Target, an HK97 gp10 family phage protein from Hyphomicrobiales: MGNDGLDDLMKAFDRVKKAPRDAVLKALATSAESIASTQRVLAPQDTGALKQSITVTMPGQSTPPYSQPGGNRVAGPAEVIITVGDADTRYPHIIEYGTSKADAQPFFWPGFRLQRKRAQQRIDRAGRKAIRDAWKGTTSQ

Starting design, a 64-residue minibinder: NFNESPKEKALRIARSKGPEALRLAEALIRKYEERKEKEGGEEDEEERFLFYNFVIPVVEKPSQ

A model of the two together, with the target as the first chain:
């Protein structure tokens, strides 16, 4: 109705936005595991160490050393990172892009691209559902 | 539908619910955007996504 009603709605948003962040993080983690699983399927079969080096890093944790893309870094509070490579497996770029003597066998970016739309849809749905559920709980009168 | 932003979606849904719903959506969006400008305009795409998705149930009739 008036400014008091709008202020109450803004306070409601500020209160309920935390629950959607947890739901979004869960959807991010699920999507990242689906992407990583697809990347492992696409990776060359003779490269078991390469497949094992595909890592999903959760908020506050560090990616493996020498991992790609982006190198070693800490995931932010709302960030889930997928990498390949570690200190013992430093050749993913050679497999992905090839050399003058060996054909490329791409797996990392194709695996991501195959799952990108599903991942985004899962994340969007989780956020929308959590916001709707939180709002519905505050308007029961 | 195609390439529709969360803000555009919220306004489209509010418009379909009627002029009172549209006025509510516009007022709520204006209040949020003015708050963000006052905060120095820090980019927070996740919060914006959640906010515009919050507007939708606010303007929809309570049902299902």
């Amino acid at each position: 109705m008036g400014n008091d009603g709008l202020d109450d709605l803004m306070k409601a948003f500020d209160r309920v936005k935390k629950a959607p962040r947890d739901a979004v993080l869960k959807a991010l983690a699920t999507s990242a595991e689906s992407i990583a699983s697809t990347q492992r399927v696409l990776a060359p079969q003779d490269t078991g160490a390469l497949k094992q080096s595909i890592t999903v890093t959760m908020p506050g944790q560090s990616t493996p050393p020498y991992s790609q893309p982006g190198g070693n870094r800490v995931a932010g509070p709302a960030e889930v990172i997928i990498t390949v490579g570690d200190a013992d497996t430093r050749y993913p770029h050679i497999i992905e892009y090839g050399t003058s003597k060996a054909d490329a066998q791409p797996f990392f970016w194709p695996g991501f691209r195959l799952q990108r739309k599903r991942a985004q849809q899962r994340i969007d749905r989780a956020g929308r559902k959590a916001i709707r559920d939180a709002w519905k709980g505050t308007t029961s009168q | 539908n195609f390439n529709e932003s969360p803000k555009e979606k919220a306004l489209r849904i509010a418009r379909s619910k009627g002029p009172e719903a549209l006025r509510l959506a516009e007022a709520l969006i204006r209040k949020y955007e003015e708050r963000k400008e006052k905060e120095g305009g820090e980019e927070d795409e996740e919060e914006r996504f959640l906010f515009y998705n919050f507007v939708i149930p606010v303007v929809e009739k309570p049902s299902q």

The site is mostly helical. It includes target residues from M1 to V24, the loop residue A78, and a stretch from R116 to W135, mixing hydrophobic and charged side chains. Every structure and outcome here is computed, and none of these binders has been made or measured.

Each variant is compared with the parent, the best design so far. Substitutions are always in the binder. The first parent is the starting design, which has no reliably predicted position on the target.

## Variant 1

E46 and N53 lie in binder helix 3 and have no dependable contacts. Determine whether predicted binding rises after E46W and N53D.

Result: No, it is predicted to fall. With an added aromatic ring and a relocated negative charge, the binder still finds no clear pose, so contacts cannot explain the loss.

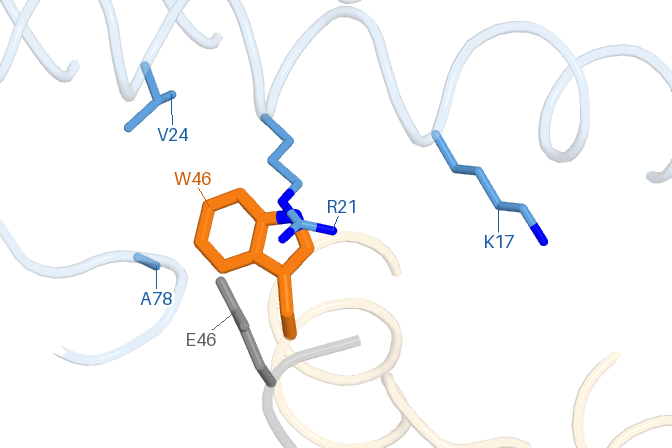
E46W near target K17, R21, V24 and A78, with the parent overlaid on the variant's pose and the old side chain gray, the new one orange and target residues blue. These views use one predicted model apiece and draw its polar contacts as dashes; the text follows the consensus of the predictions, so the two can differ.

## Variant 2

K9 in binder helix 1 and F54 in helix 3 also lack known partners. Do K9T and F54Y make this a better binder in the model?

Result: No, a worse one. Placement stays uncertain, and the effects of the lost charge and the added hydroxyl cannot be separated.

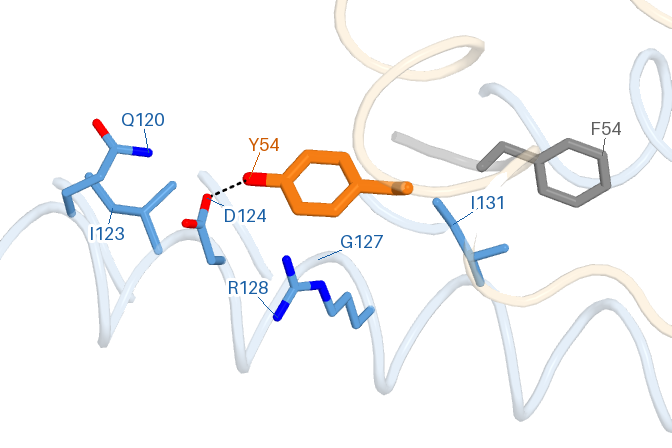
F54Y near target I123, D124, R128 and I131, with the parent overlaid on the variant's pose.

## Variant 3

Binder E47, L50, F51 and F54 sit in helix 3, their contacts undefined. Is predicted binding lower or higher after E47N, L50E, F51Y and F54R?

Result: Lower. Again no trustworthy pose emerges. Replacing leucine and phenylalanine with charged residues may remove hydrophobic surface needed for docking.

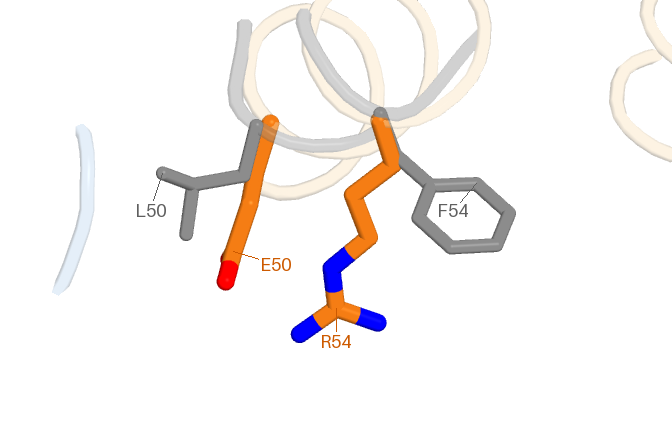
F54R and L50E, with the parent overlaid on the variant's pose and no target residue near enough to draw.

## Variant 4

Binder R35 is in helix 2, and E47, L50 and E60 are in helix 3, all without established contacts. Determine whether predicted binding rises after R35K, E47M, L50Q and E60S.

Result: No, it falls in the model. The complex remains unresolved, leaving the cause unclear.

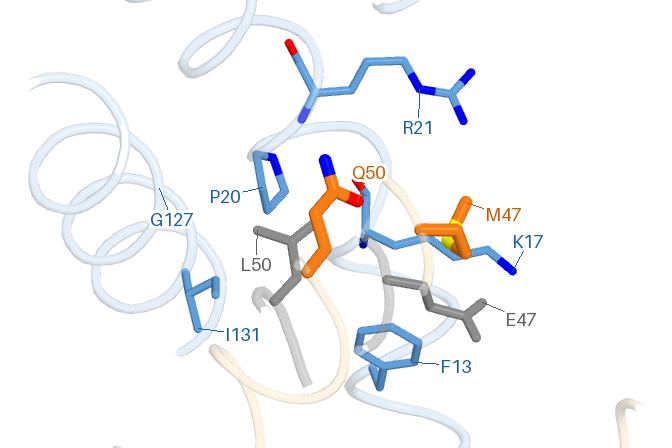
L50Q and E47M near target F13, K17, P20 and I131.

## Variant 5

Binder N53, in helix 3, has no defined partner. Does N53Q alone make this a better predicted binder?

Result: Yes, it does. A credible pose appears, with Q53 against target G127 and R128. Glutamine keeps the amide but is one methylene longer and favors helices more than asparagine does, so both reach and helix stability may help. This variant becomes the parent.

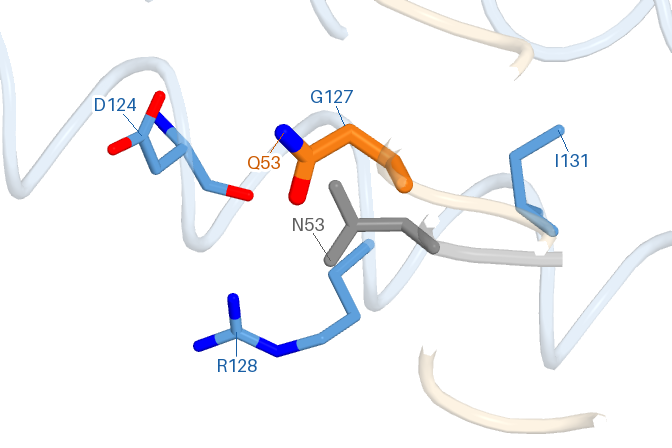
N53Q near target D124, G127, R128 and I131.

## Variant 6

Binder K9 forms a salt bridge with target D124 but lies near the like-charged R128. Binder E46 touches target A78 and pairs with R21, while K61, in the final loop, makes no lasting contact. Is predicted binding lower or higher after K9L, E46F and K61R?

Result: Higher. Binder L9 rests on target D124, F46 covers R21, V24 and A78, and R61 reaches W135. Added packing and relief of the repulsion near R128 plausibly outweigh the lost salt bridges, though no single substitution can be credited. All three carry forward.

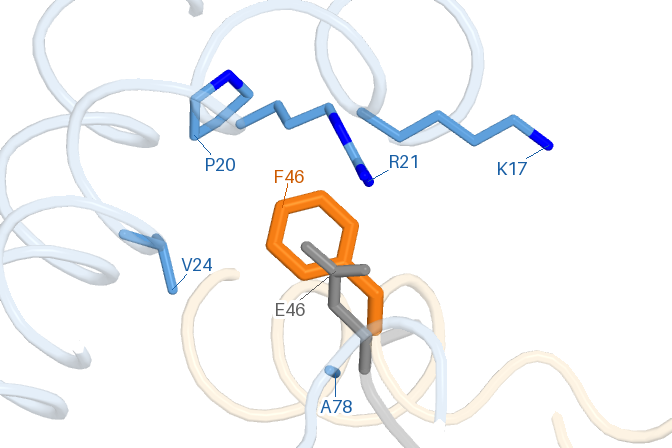
E46F near target P20, R21, V24 and A78.

## Variant 7

Binder R35 touches target M10 and pairs with D14, although K17 is close. Binder F46 covers target R21, V24 and A78, and F49, also in helix 3, meets V24, I123, D124 and G127. Determine whether predicted binding rises after R35Q, F46A and F49L.

Result: No, the prediction drops sharply, and the pose becomes unreliable. Losing a salt bridge while shrinking both aromatic side chains probably removes too much of the interface.

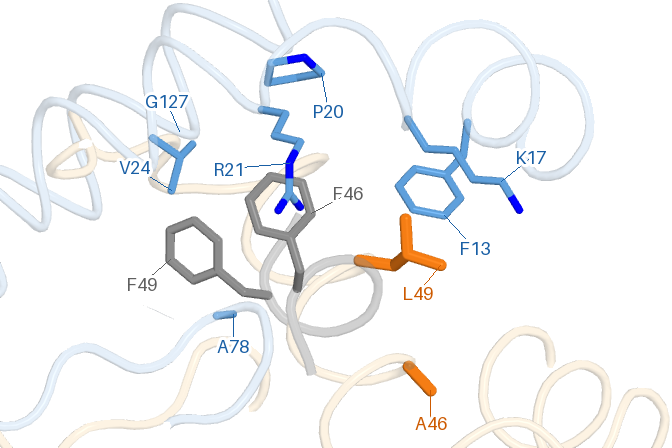
F49L and F46A near target R21, V24, A78 and G127, with the variant overlaid on the parent's pose.

## Variant 8

Binder N3, in the opening loop, grazes target R116, and E45 has no regular partner. In binder helix 3, L50 packs against target F13, P20 and I131, and V58 against target L9 and W135. Do N3E, E45K, L50I and V58L improve the modelled binder?

Result: No, they make it far worse, with no settled pose. Positions 50 and 58 stay hydrophobic but change branching, so shape may matter there. The charge changes could also be responsible.

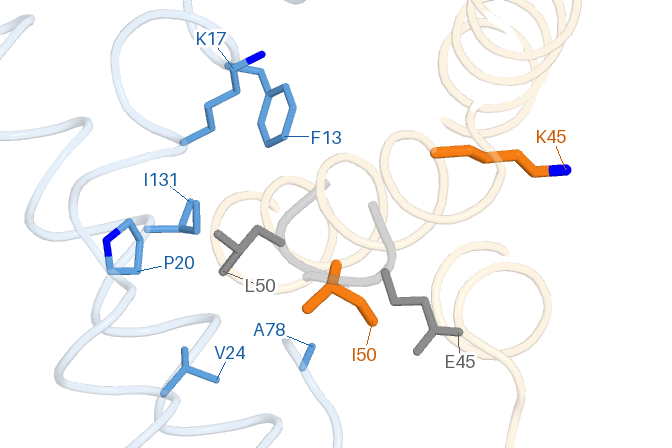
L50I and E45K near target F13, P20, V24 and I131, with the variant overlaid on the parent's pose.

## Variant 9

In binder helix 2, L28 lies against target L6, L9 and M10, while K31 touches L6 and M10 and forms a salt bridge with D7. Binder E47 contacts target F13 and pairs with K17. Is predicted binding lower or higher after L28F, K31A and E47R?

Result: Much lower, and the model can no longer place the binder. Likely causes are crowding by F28, loss of the charge pairs, and repulsion between binder R47 and target K17.

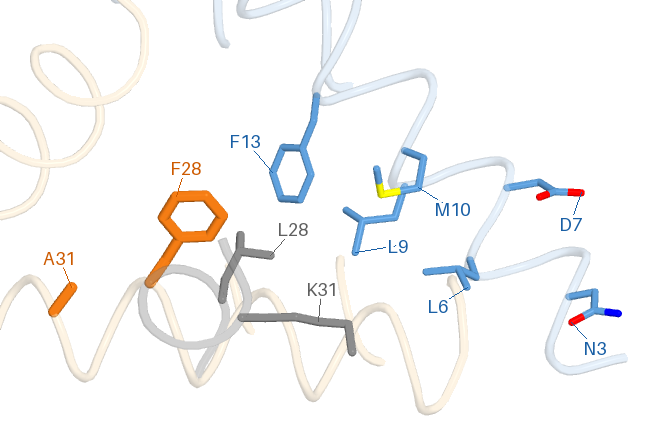
L28F and K31A near target L6, D7, L9 and M10.

## Variant 10

Binder R35 pairs with target D14, F46 and F49 flank target V24, and F51 in helix 3 touches target F13. Determine whether predicted binding rises after R35K, F46L, F49E and F51Y.

Result: No, it is predicted to fall steeply, and the pose is lost. E49 would put a negative charge beside target D124 and a hydrophobic patch, a plausible penalty that is not tested alone.

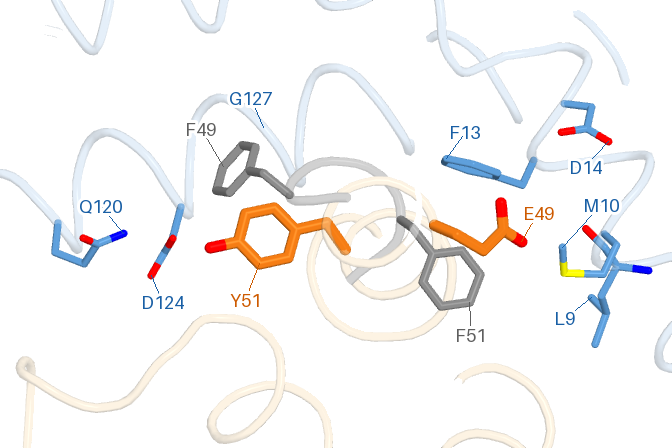
F49E and F51Y near target M10, F13, D124 and G127, with the variant overlaid on the parent's pose.

## Variant 11

Binder N3 only brushes target R116, while P57 in helix 3 contacts target R132 and W135. Do N3W and P57V make a better predicted binder?

Result: Yes, they do. V57 keeps those partners and adds target R128 and I131, whereas W3 still only brushes R116. Binder Q53 gains a hydrogen bond to target R128, and F49 leaves D124. The contacts point toward valine, which also restores the backbone NH that proline lacks, but the pair is not separated. Both enter the parent.

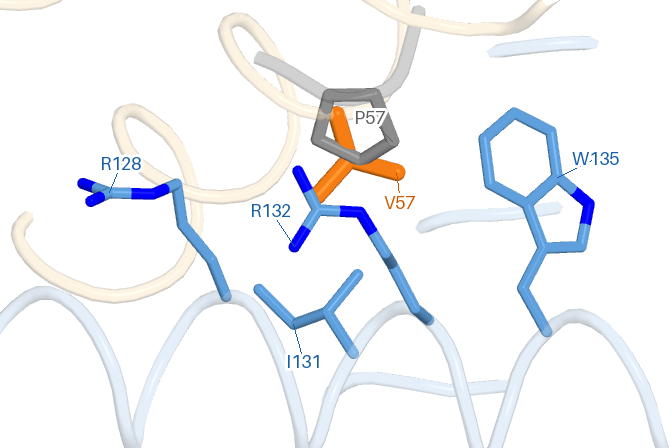
P57V near target R128, I131, R132 and W135.

## Variant 12

Binder L9, in helix 1, now sits only loosely against target D124 and R128. Is predicted binding lower or higher after L9E?

Result: Lower. E9 holds no steady contact. Binder F2 picks up target L28, F112 and A119, but binder L28 loses target M10. Repulsion from target D124 may shift the binder, or leucine may have supported its fold.

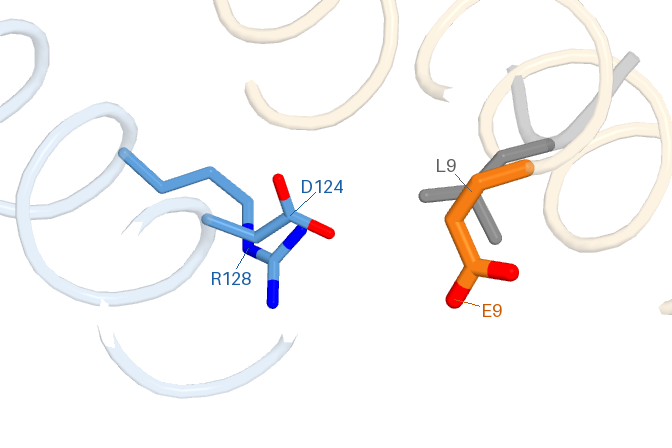
L9E near target D124 and R128.

## Variant 13

At the binder's N-terminus, N1 has no persistent partner and F2 skims target R116. Determine whether predicted binding rises after N1Y and F2Y.

Result: No, computed binding falls a long way. Y1 packs against target R116 and Y2 still skims it, while binder L28 loses target M10. These modest changes do not account well for so large a drop.

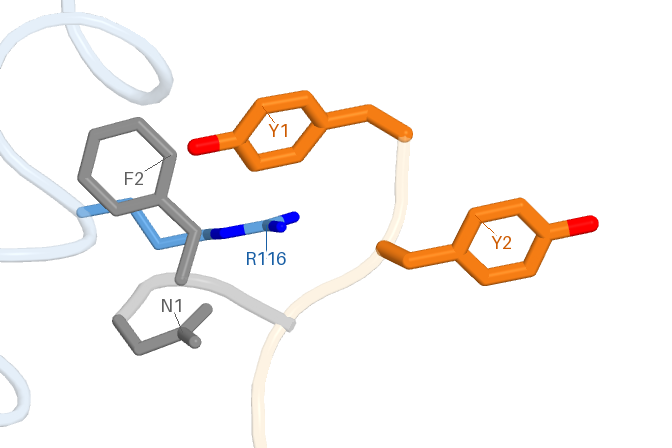
N1Y and F2Y near target R116, with the parent overlaid on the variant's pose.

## Variant 14

Binder W3 lightly touches target R116. D44 and E45, where a loop enters binder helix 3, have no steady partners, and F49 rests on target V24 and I123. Do W3N, D44N, E45P and F49Y make a better binder in the model?

Result: Yes, they do. The restored N3 hydrogen-bonds to target R116. Y49 trades the hydrophobic partners for packing and a hydrogen bond with target D124, whose carboxylate suits a hydroxyl donor. N44 and P45 stay off the target, though proline fits well at a helix start. The gain belongs to the group, and all four are kept.

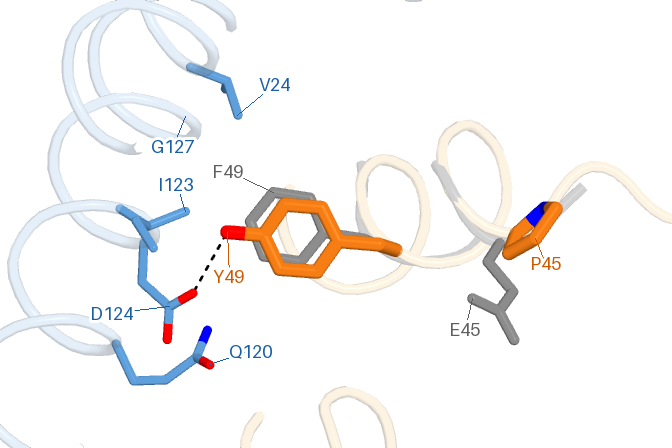
F49Y and E45P near target V24, I123, D124 and G127.

## Variant 15

Binder Q53 lies against target D124 and R128 and hydrogen-bonds to the latter. Is predicted binding lower or higher after Q53F?

Result: Far lower. F53 touches target D124, G127 and R128, but its ring cannot replace the amide's hydrogen bond. Binder Y49 also loses its bond to D124, and binder L28 and R35 both leave target M10. The bulky ring seems to disturb the fit across the interface.

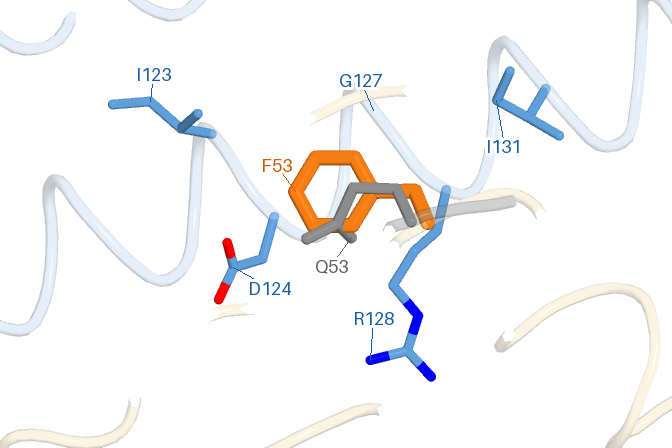
Q53F near target I123, D124, G127 and R128.

## Variant 16

Binder F46 covers target R21, V24 and A78. Determine whether predicted binding rises after F46Y.

Result: No, the prediction stays about flat. Y46 retains target V24 and A78 but loses R21, suggesting that the ring does the useful work and the hydroxyl adds little. The parent keeps F46.

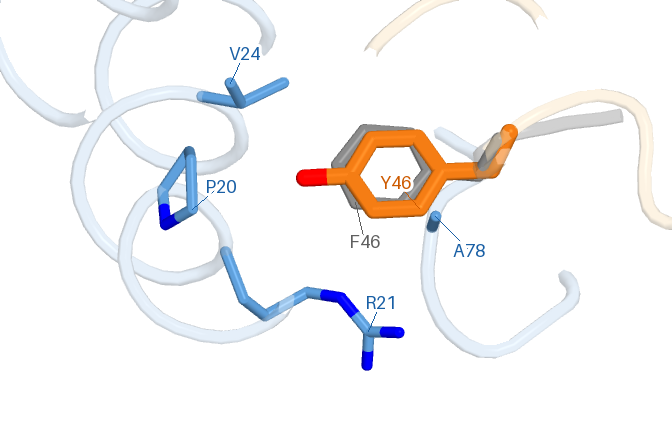
F46Y near target P20, R21, V24 and A78.

## Variant 17

Binder N3, Y49 and Q53 hydrogen-bond to target R116, D124 and R128, respectively. Binder L28 packs against target L6, L9 and M10. Do N3E, L28P, Y49M and Q53M make a better predicted binder?

Result: No, a much worse one. Binder E3 and E60 form salt bridges with target R116 and R128, respectively, but P28 retains only L6. M49 grazes target V24 and I123, and M53 meets I123, G127 and R128, both without hydrogen bonds. Binder K31 loses its packing on target D7, and R35 leaves M10. Proline probably distorts helix 2, compounding the loss of polar contacts.

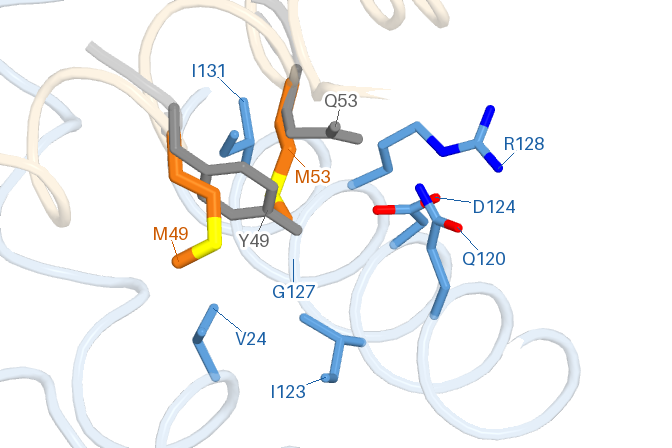
Q53M and Y49M near target V24, I123, D124 and R128.

## What the target wants

The best design is variant 14: NFNESPKELALRIARSKGPEALRLAEALIRKYEERKEKEGGEENPFERYLFYQFVIVVVERPSQ

It carries K9L, D44N, E45P, E46F, F49Y, N53Q, P57V and K61R. It is predicted to bind far better than the start, with a well-defined interface.

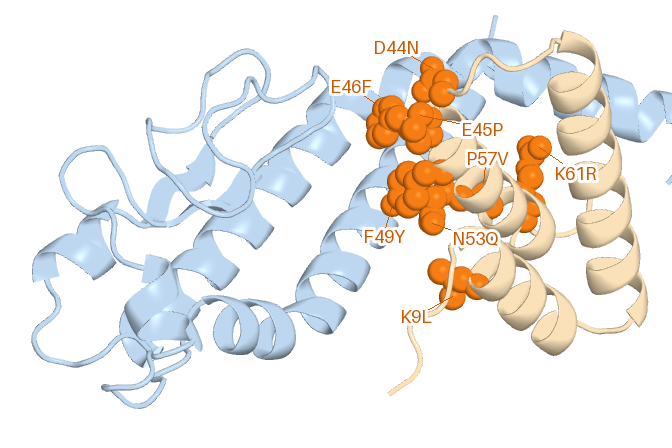
The final complex, with the target pale blue, the binder pale orange and side chains that differ from the start as orange spheres.

The predictions favor a hydrophobic center supplied by binder helices 2 and 3. Binder L28 fits against target L6, L9 and M10, L50 against P20, and F51 against M10 and F13. Binder F54 spans target L9, A12, F13, I131 and W135, while V57, V58 and R61 gather around target W135. At binder position 46, phenylalanine and tyrosine serve about equally over target V24 and A78.

Around this center, the models favor matched polar groups. Binder K31, R35 and E47 pair with target D7, D14 and K17, respectively, and binder N3 and Y49 hydrogen-bond to target R116 and D124. Glutamine at binder position 53, facing target R128, has the clearest support from single substitutions, outperforming both asparagine and phenylalanine.

The predictions argue against glutamate at binder position 9, phenylalanine at 53, and paired tyrosines at the N-terminus. With less certainty, because these changes come in groups, they also disfavor proline within helix 2, reshaping or charging the hydrophobic center, removing the rings at 46 and 49, and breaking the charge pairs with target D7, D14 and K17.